# Minibinder against a Flavobacteriaceae radical SAM protein

The target is a radical SAM protein from Flavobacteriaceae; the sequence used may be a single domain of it. The binder is an 87-residue minibinder. Everything here, structures and outcomes alike, is computed, and no effect has been checked at the bench.

Target sequence: MRTSKIVLLVLVCFFSINCKENQSRKKTPEELRQELRQNEHSNPLDYISVTEATITPQRKKVKKAVLFKKAKYVDDGAIINGYIQNKASLAKFKDVKLKVTYYSNTQSIISEKTFILYEYYYPNTTESFTIKVYPPESYSNLNINVINAIGE

Starting design: SPEEARERILRRELEILIREAKRKIERSAERVEREAGSMSPLRREMEEAMVEENRQWLAEQERLLEDASPDEMDLMVDGLREFIADL

The starting design sits mainly on target strands, with helix 2 supplying most of the contact. At one end, binder Ser40, Pro41 and Leu42 meet target Tyr139, and Leu42 also reaches Ile55, Pro57, Ala78 and Pro135. Met46 lies against Pro57, Arg59 and Asp75, while Glu45 touches Pro57. Arg43 pairs with target Glu137, and Glu53 with Arg59. Further along, Trp57 covers Lys69 and Lys70, and Leu64 joins helix 3 residues Glu72, Leu75 and Met76 around target Phe68. Glu82 and Asp86 face a lysine-rich patch, and Phe83 rests on Lys70.

Each candidate below is compared with the running best, which at first is this design.

## 1. Met46Tyr and Leu75Glu

Curator note: with Met46Tyr and Leu75Glu in place, the binder is predicted to bind the target far worse. In the running best, Met46 touches target Pro57, Arg59 and Asp75, and Leu75 touches Phe68. The model finds no reliable placement for the candidate, so new contacts cannot be read. Glu75 may be a poor partner for the nonpolar Phe68 ring, but the two edits are not separated. The starting design stays the running best.

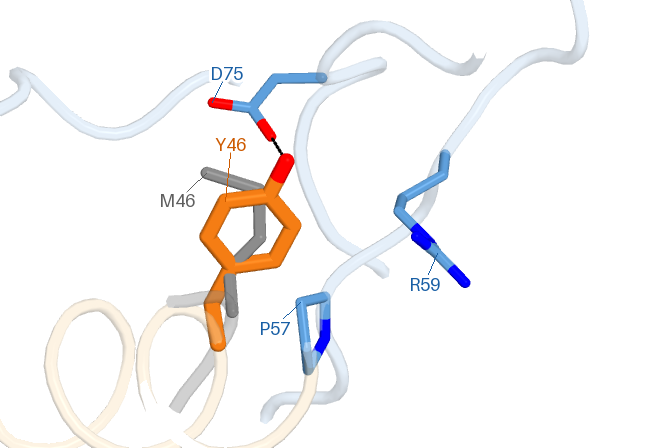
Met46Tyr beside target Pro57, Arg59 and Asp75, with the old side chain gray, the new one orange and the target's residues blue. Each close-up shows one of several predicted models, with close polar atoms joined by dashes; a bond that most other predictions lack is treated as absent in the text.

## 2. Pro41Glu and Phe83His

Predicted engagement of the target by the Pro41Glu and Phe83His variant wanes sharply. Pro41 normally rests against target Tyr139 and Ser140, and Phe83 against Lys70. With both replaced, the predicted complex is too uncertain to interpret. Glu41 may suit the Tyr139 ring less well than nonpolar proline does, though His83 could equally be responsible. The running best is unchanged.

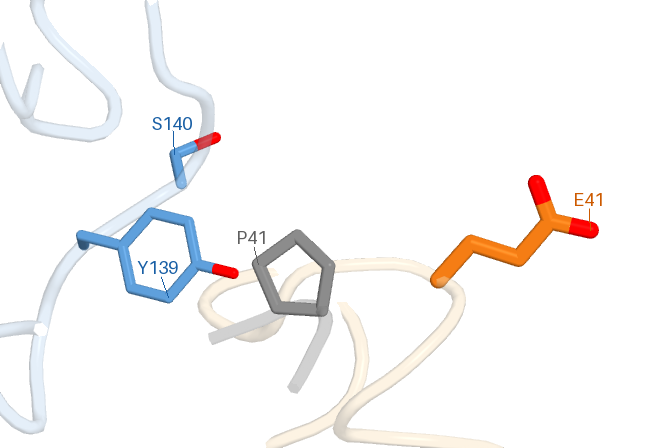
Pro41Glu beside target Tyr139 and Ser140.

## 3. Leu42Val and Met50Glu

Leu42Val and Met50Glu together probably improve binding, by the model's estimate. Leu42 touches target Ile55, Pro57, Ala78, Pro135 and Tyr139; the smaller Val42 keeps only Ile55 and Pro57. Met50 is only marginally near Arg59, and Glu50 now sits close to Asp75, a like charge. Binder Ser40 gains contact with target Ser138. These contacts do not explain the gain, and neither edit can claim it alone. This candidate becomes the running best.

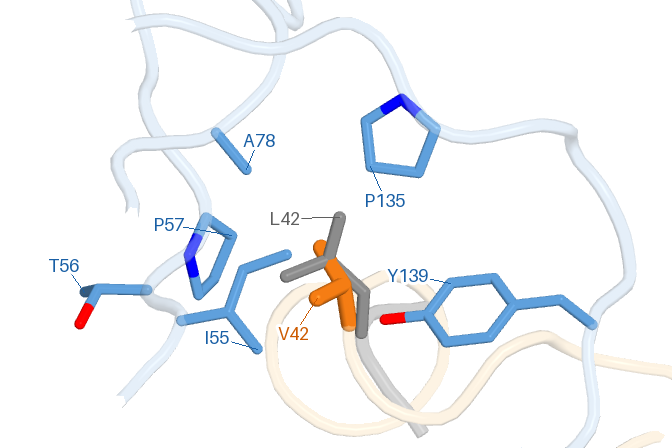
Leu42Val beside target Ile55, Thr56, Pro57, Ala78, Pro135 and Tyr139.

## 4. Met46Phe

Curator note: with Met46Phe in place, the binder is predicted to bind the target better. Met46 touches Pro57, Arg59 and Asp75; Phe46 keeps Pro57 and Asp75 and exchanges Arg59 for Val74. Nearby, Glu50 leaves Asp75 and pairs with Arg59, while Glu53 pairs with Lys70. Glu82 loses its contact and salt bridge with Lys72. A likely reason for the gain is that the aromatic ring suits nonpolar Pro57 and Val74. This candidate becomes the running best.

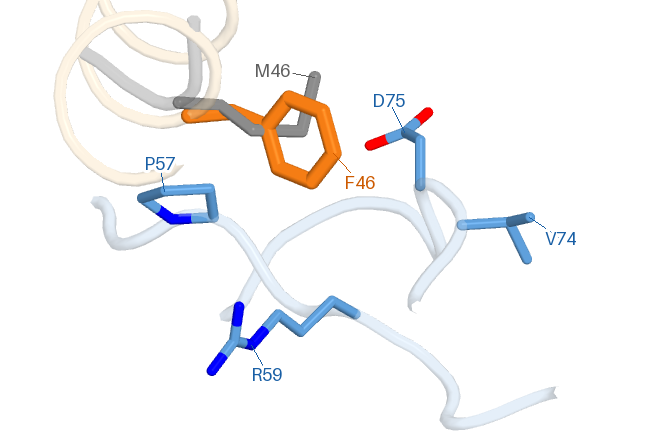
Met46Phe beside target Pro57, Arg59, Val74 and Asp75.

## 5. Leu64Lys

Engagement of the target by the Leu64Lys variant is predicted to persist essentially unchanged. Leu64 rests on target Phe68, and so does Lys64. Lysine's long carbon chain can probably stand in for leucine against the ring, even though its tip is charged. The candidate is not carried forward, and the running best keeps Leu64.

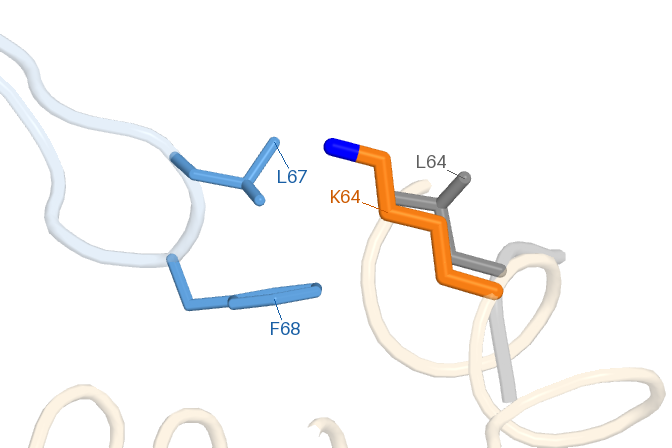
Leu64Lys beside target Leu67 and Phe68.

## 6. Ile16Arg, Arg43Lys and Leu75Met

Ile16Arg, Arg43Lys and Leu75Met probably make little difference to predicted binding. Residue 16, on helix 1, has no steady target contact before or after. Arg43 lies at the fringe of Asp75 and Glu137, and Lys43 stays near Glu137 only. Met75 still covers Phe68, as Leu75 does. The edits are mild where they touch the target: one positive charge for another, and one nonpolar side chain for another. The running best stays as it is.

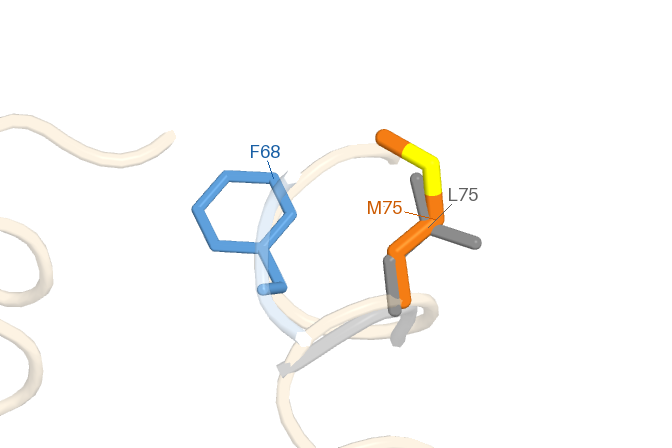
Leu75Met beside target Phe68.

## 7. Glu45Asp and Glu50Arg

Curator note: with Glu45Asp and Glu50Arg in place, the binder is predicted to bind the target far worse. Glu45 touches Pro57, but the shorter Asp45 has no steady contact. Glu50 pairs with target Arg59, and Arg50 loses that partner, plausibly because the two charges now match. Ser40 also loses its backbone hydrogen bond with Glu137 and its contact with Ser138, and Phe46 loses Val74. Arg43 gains a side-chain hydrogen bond to the backbone of Glu137. The pair cannot be untangled, and the running best stands.

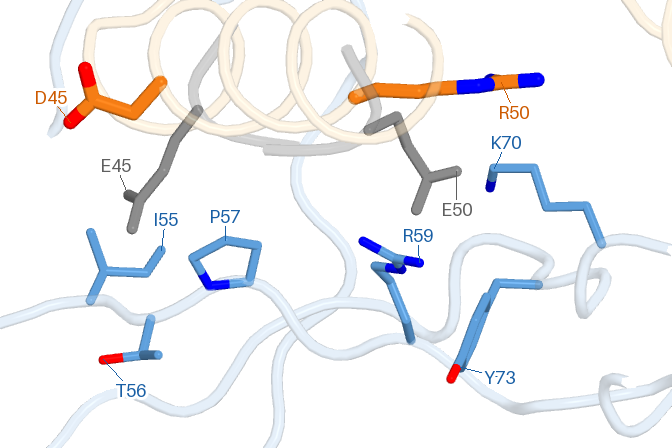
Glu45Asp and Glu50Arg beside target Ile55, Thr56, Pro57, Arg59, Lys70 and Tyr73.

## 8. Met39Leu and Phe46Met

Predicted engagement of the target by the Met39Leu and Phe46Met variant wanes markedly. Residue 39 is peripheral throughout, near Tyr139. Phe46 touches Pro57, Val74 and Asp75, whereas Met46 keeps only Pro57, so the loss of the aromatic ring is a plausible contributor. Arg43 gains a salt bridge with Asp75 and Glu82 one with Lys72, but Glu50 loses Arg59, Val42 loses Tyr139, and Ser40 loses its backbone bond with Glu137. The running best keeps Phe46.

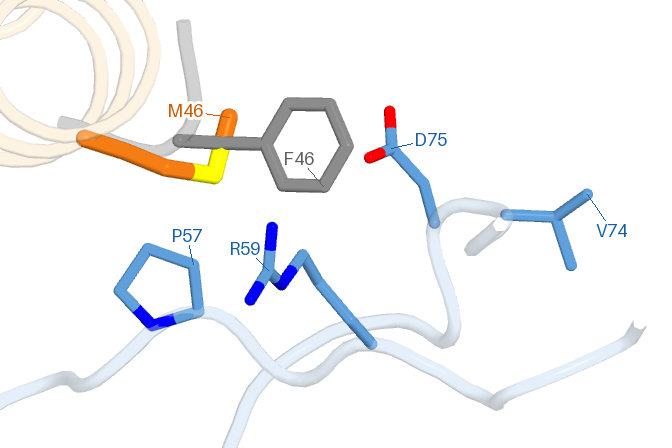
Phe46Met beside target Pro57, Arg59, Val74 and Asp75.

## 9. Arg43Lys, Ala49Ser and Leu64Lys

Arg43Lys, Ala49Ser and Leu64Lys together probably improve binding, according to the prediction. Arg43 is only marginally near Asp75 and Glu137; Lys43 forms a salt bridge with Glu137, an opposite charge that may help. Residue 49 has no steady target contact either way, and Lys64 still lies on Phe68. Binder Asp78 loses its salt bridge with Lys69. Leu64Lys alone was neutral earlier, but the gain here belongs to the set. This candidate becomes the running best.

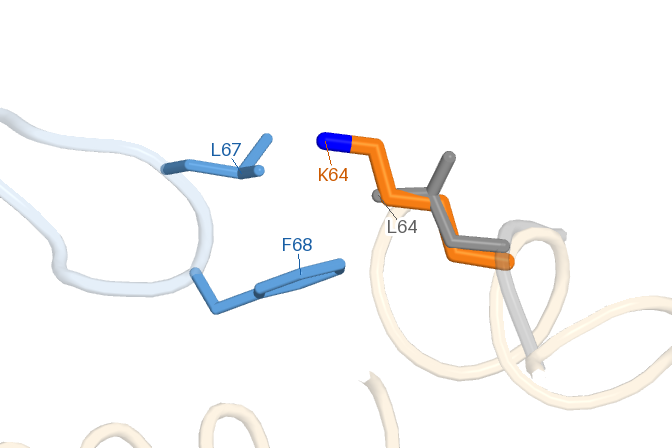
Leu64Lys beside target Leu67 and Phe68.

## 10. Lys43Pro and Leu75Val

Curator note: with Lys43Pro and Leu75Val in place, the binder is predicted to bind the target far worse. Lys43 pairs with target Glu137, and Leu75 covers Phe68. The candidate yields no trustworthy complex to compare. Proline has no charge to offer Glu137, which may matter, but the share due to Val75 is unknown. The running best is retained.

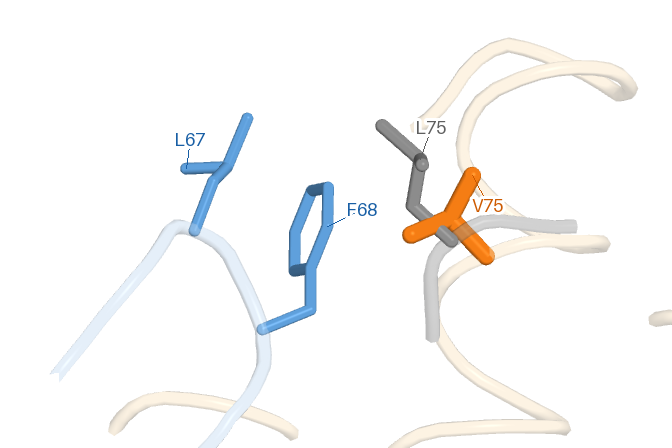
Leu75Val beside target Leu67 and Phe68.

## 11. Met39Arg

Predicted engagement of the target by the Met39Arg variant wanes. Both Met39 and Arg39 lie only at the margin of Glu137 and Tyr139, so the added charge finds no firm partner. Elsewhere, Lys43 gains a salt bridge with Asp75, while Glu50 loses Arg59 and Glu53 loses Lys70. Those lost charge pairs are the likeliest reason for the decline. The running best keeps Met39.

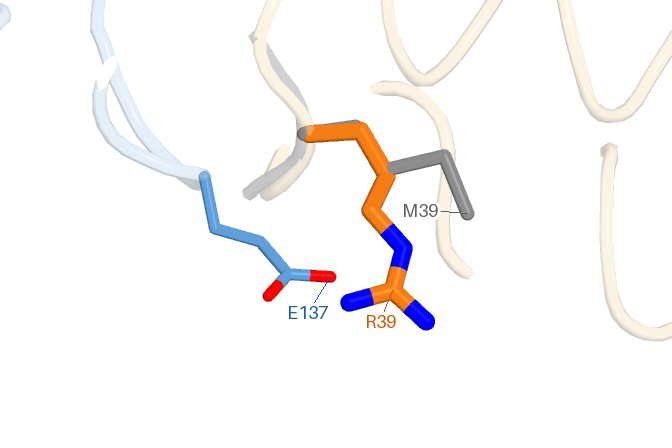
Met39Arg beside target Glu137.

## 12. Val42Ile

Val42Ile probably impairs binding, the model suggests. Val42 and Ile42 touch the same target residues: Ile55, Pro57, Pro135 and Tyr139. The differences lie nearby, where Phe46 loses Pro57 and Glu53 loses its salt bridge with Lys70. The bulkier side chain may disturb its neighbors without adding a contact of its own. Val42 remains in the running best.

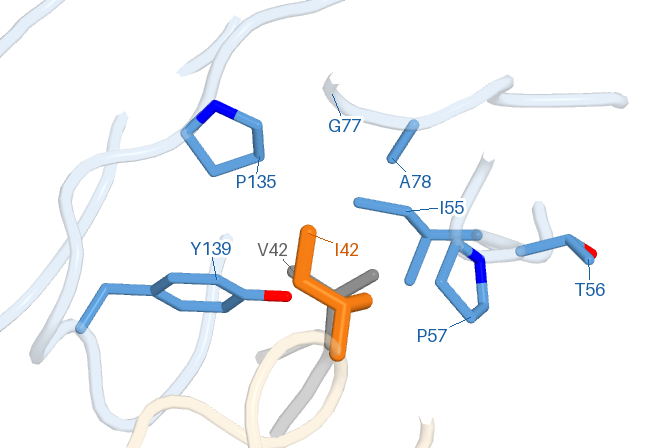
Val42Ile beside target Ile55, Thr56, Pro57, Gly77, Ala78, Pro135 and Tyr139.

## 13. Pro41Gly, Glu72Pro and Glu82Ser

Curator note: with Pro41Gly, Glu72Pro and Glu82Ser in place, the binder is predicted to bind the target far worse. Pro41 covers Tyr139 and Ser140, Glu72 touches Phe68, and Glu82 pairs with Lys63 and Lys69. No dependable arrangement emerges for the candidate. Uncharged Ser82 cannot form those salt bridges, one possible cause among three edits. The running best does not change.

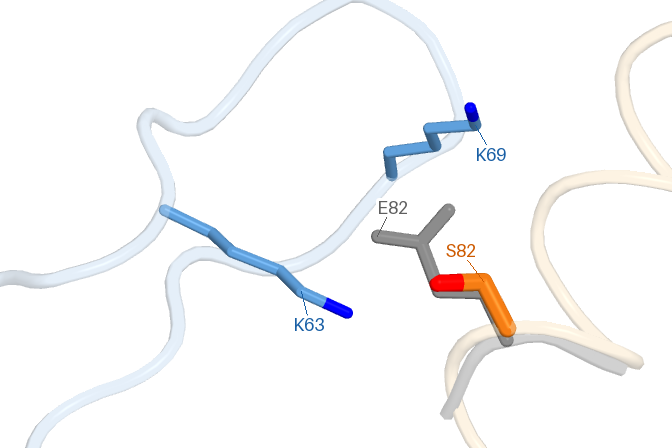
Glu82Ser beside target Lys63 and Lys69.

## 14. Phe46Trp and Leu75Ile

Predicted engagement of the target by the Phe46Trp and Leu75Ile variant wanes. Phe46 touches Pro57, Arg59, Val74 and Asp75; Trp46 keeps all but Arg59. Ile75 still meets Phe68. Glu53 loses its salt bridge with Lys70, and Asp86 loses Lys63. Tryptophan may be larger than this spot readily accepts, but Ile75 could contribute. Phe46 and Leu75 stay in the running best.

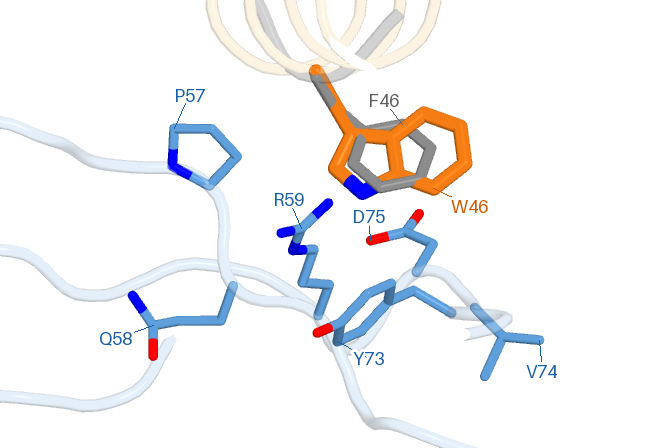
Phe46Trp beside target Pro57, Gln58, Arg59, Tyr73, Val74 and Asp75.

## 15. Phe46Met and Glu50Arg

Phe46Met and Glu50Arg together probably impair binding, in the model's view. Met46 keeps Pro57 and Asp75 but loses Arg59 and Val74. Arg50 has no steady contact where Glu50 paired with Arg59, consistent with like charges failing to pair. Val42 gains Ala78 and Glu82 gains Lys72, yet Ser40 loses its backbone bond with Glu137, Glu53 loses Lys70, and Asp86 loses Lys63. The running best stands.

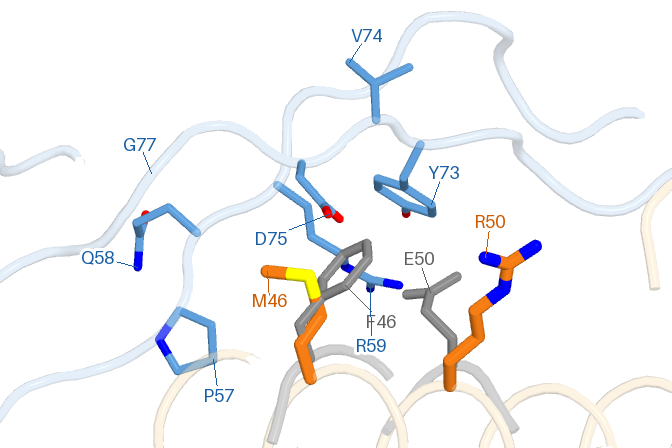
Phe46Met and Glu50Arg beside target Pro57, Gln58, Arg59, Tyr73, Val74, Asp75 and Gly77.

## 16. Gln61Ile

Curator note: with Gln61Ile in place, the binder is predicted to bind the target about equally well. Gln61 is only marginally near Phe68, while Ile61 makes fuller contact with it. Other binder residues already cover that ring, so another nonpolar neighbor may add little. The running best keeps Gln61.

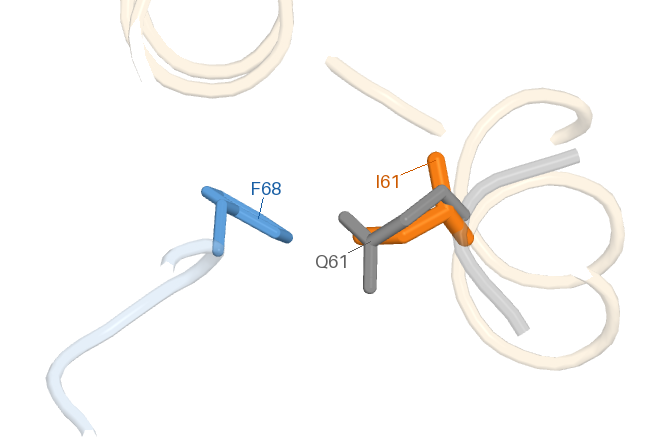
Gln61Ile beside target Phe68.

## 17. Val42Ser and Glu50Val

Predicted engagement of the target by the Val42Ser and Glu50Val variant wanes greatly, and the binder shifts on the target. Val42 touches Ile55, Pro57, Pro135 and Tyr139; Ser42 has only marginal contact with Thr54, Ile55 and Thr56. Val50 stays near Arg59 but cannot form a salt bridge. Ser40 loses its contacts with Glu137, Ser138 and Tyr139, while Lys43 gains Pro57 and Asp78 pairs with Lys69. Small, polar Ser42 probably suits the nonpolar surface poorly, though Val50 may share the blame. The running best is kept.

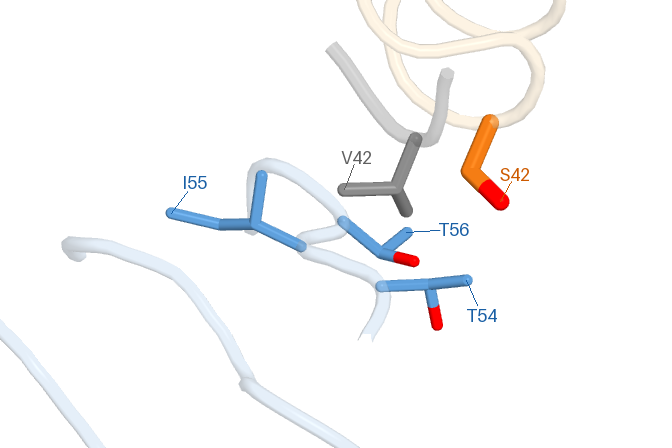
Val42Ser beside target Thr54, Ile55 and Thr56, with the old binder laid onto the new pose.

## 18. Val42Tyr and Gln61Leu

Val42Tyr and Gln61Leu together probably impair binding, with a large predicted loss. Tyr42 gains a side-chain hydrogen bond to the backbone of Ile55 and keeps Ile55 and Pro57, but gives up Pro135 and Tyr139. Leu61 has no steady contact. Trp57 gains Phe68, while Ser40 loses Ser138, Pro41 loses Ser140, and Phe46 loses Pro57. Tyr42 may simply be too large here, although the edits are not separated. The running best is unchanged.

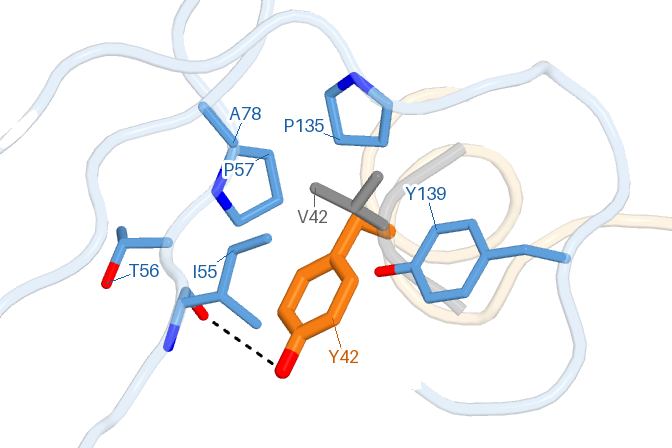
Val42Tyr beside target Ile55, Thr56, Pro57, Ala78, Pro135 and Tyr139.

## The final design

The overall best is the candidate from trial 9, carrying Leu42Val, Arg43Lys, Met46Phe, Ala49Ser, Met50Glu and Leu64Lys. It is predicted to bind far better than the starting design, with a confidently modelled interface.

Final design: SPEEARERILRRELEILIREAKRKIERSAERVEREAGSMSPVKREFEESEVEENRQWLAEQERKLEDASPDEMDLMVDGLREFIADL

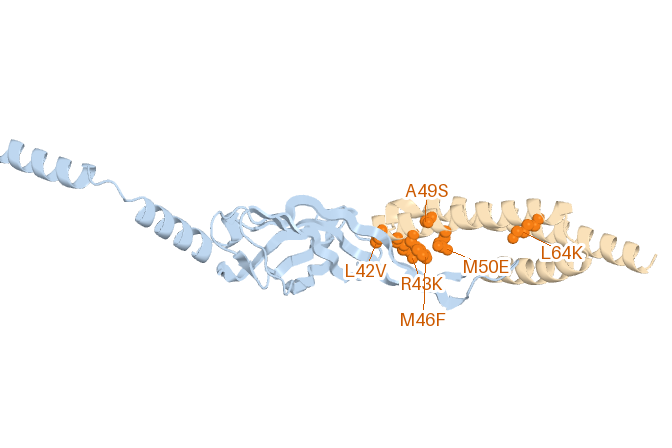
The whole final complex, with the target pale blue, the binder pale orange and the side chains that differ from the start shown as orange spheres.

## What this target wants from a binder

The predictions favor a nonpolar core on helix 2. Position 46 wants an aromatic side chain of phenylalanine's size: Phe beats Met on its own, while Tyr and Trp appear only in weaker combinations. Position 42 wants compact, nonpolar Val; Ile alone is worse, and Ser and Tyr fare badly in pairs. Pro41 is best left alone, since both combinations replacing it fail.

Around that core, charge should oppose charge. Glu50 and Glu53 suit Arg59 and Lys70, and Arg at 50 appears twice in losing pairs. A positive residue at 43 suits Glu137, while Arg at 39 is unhelpful. Glu82 and Asp86 suit the lysine patch.

Phe68 is more forgiving: Leu or Lys works at 64, and Ile at 61 is neutral. At 75, Leu is the safe choice and Met looks tolerated, while Glu, Val and Ile occur only in weaker combinations. The main things to avoid are a charge facing its like, oversized or polar side chains at 42, and edits that cost the helix 2 salt bridges.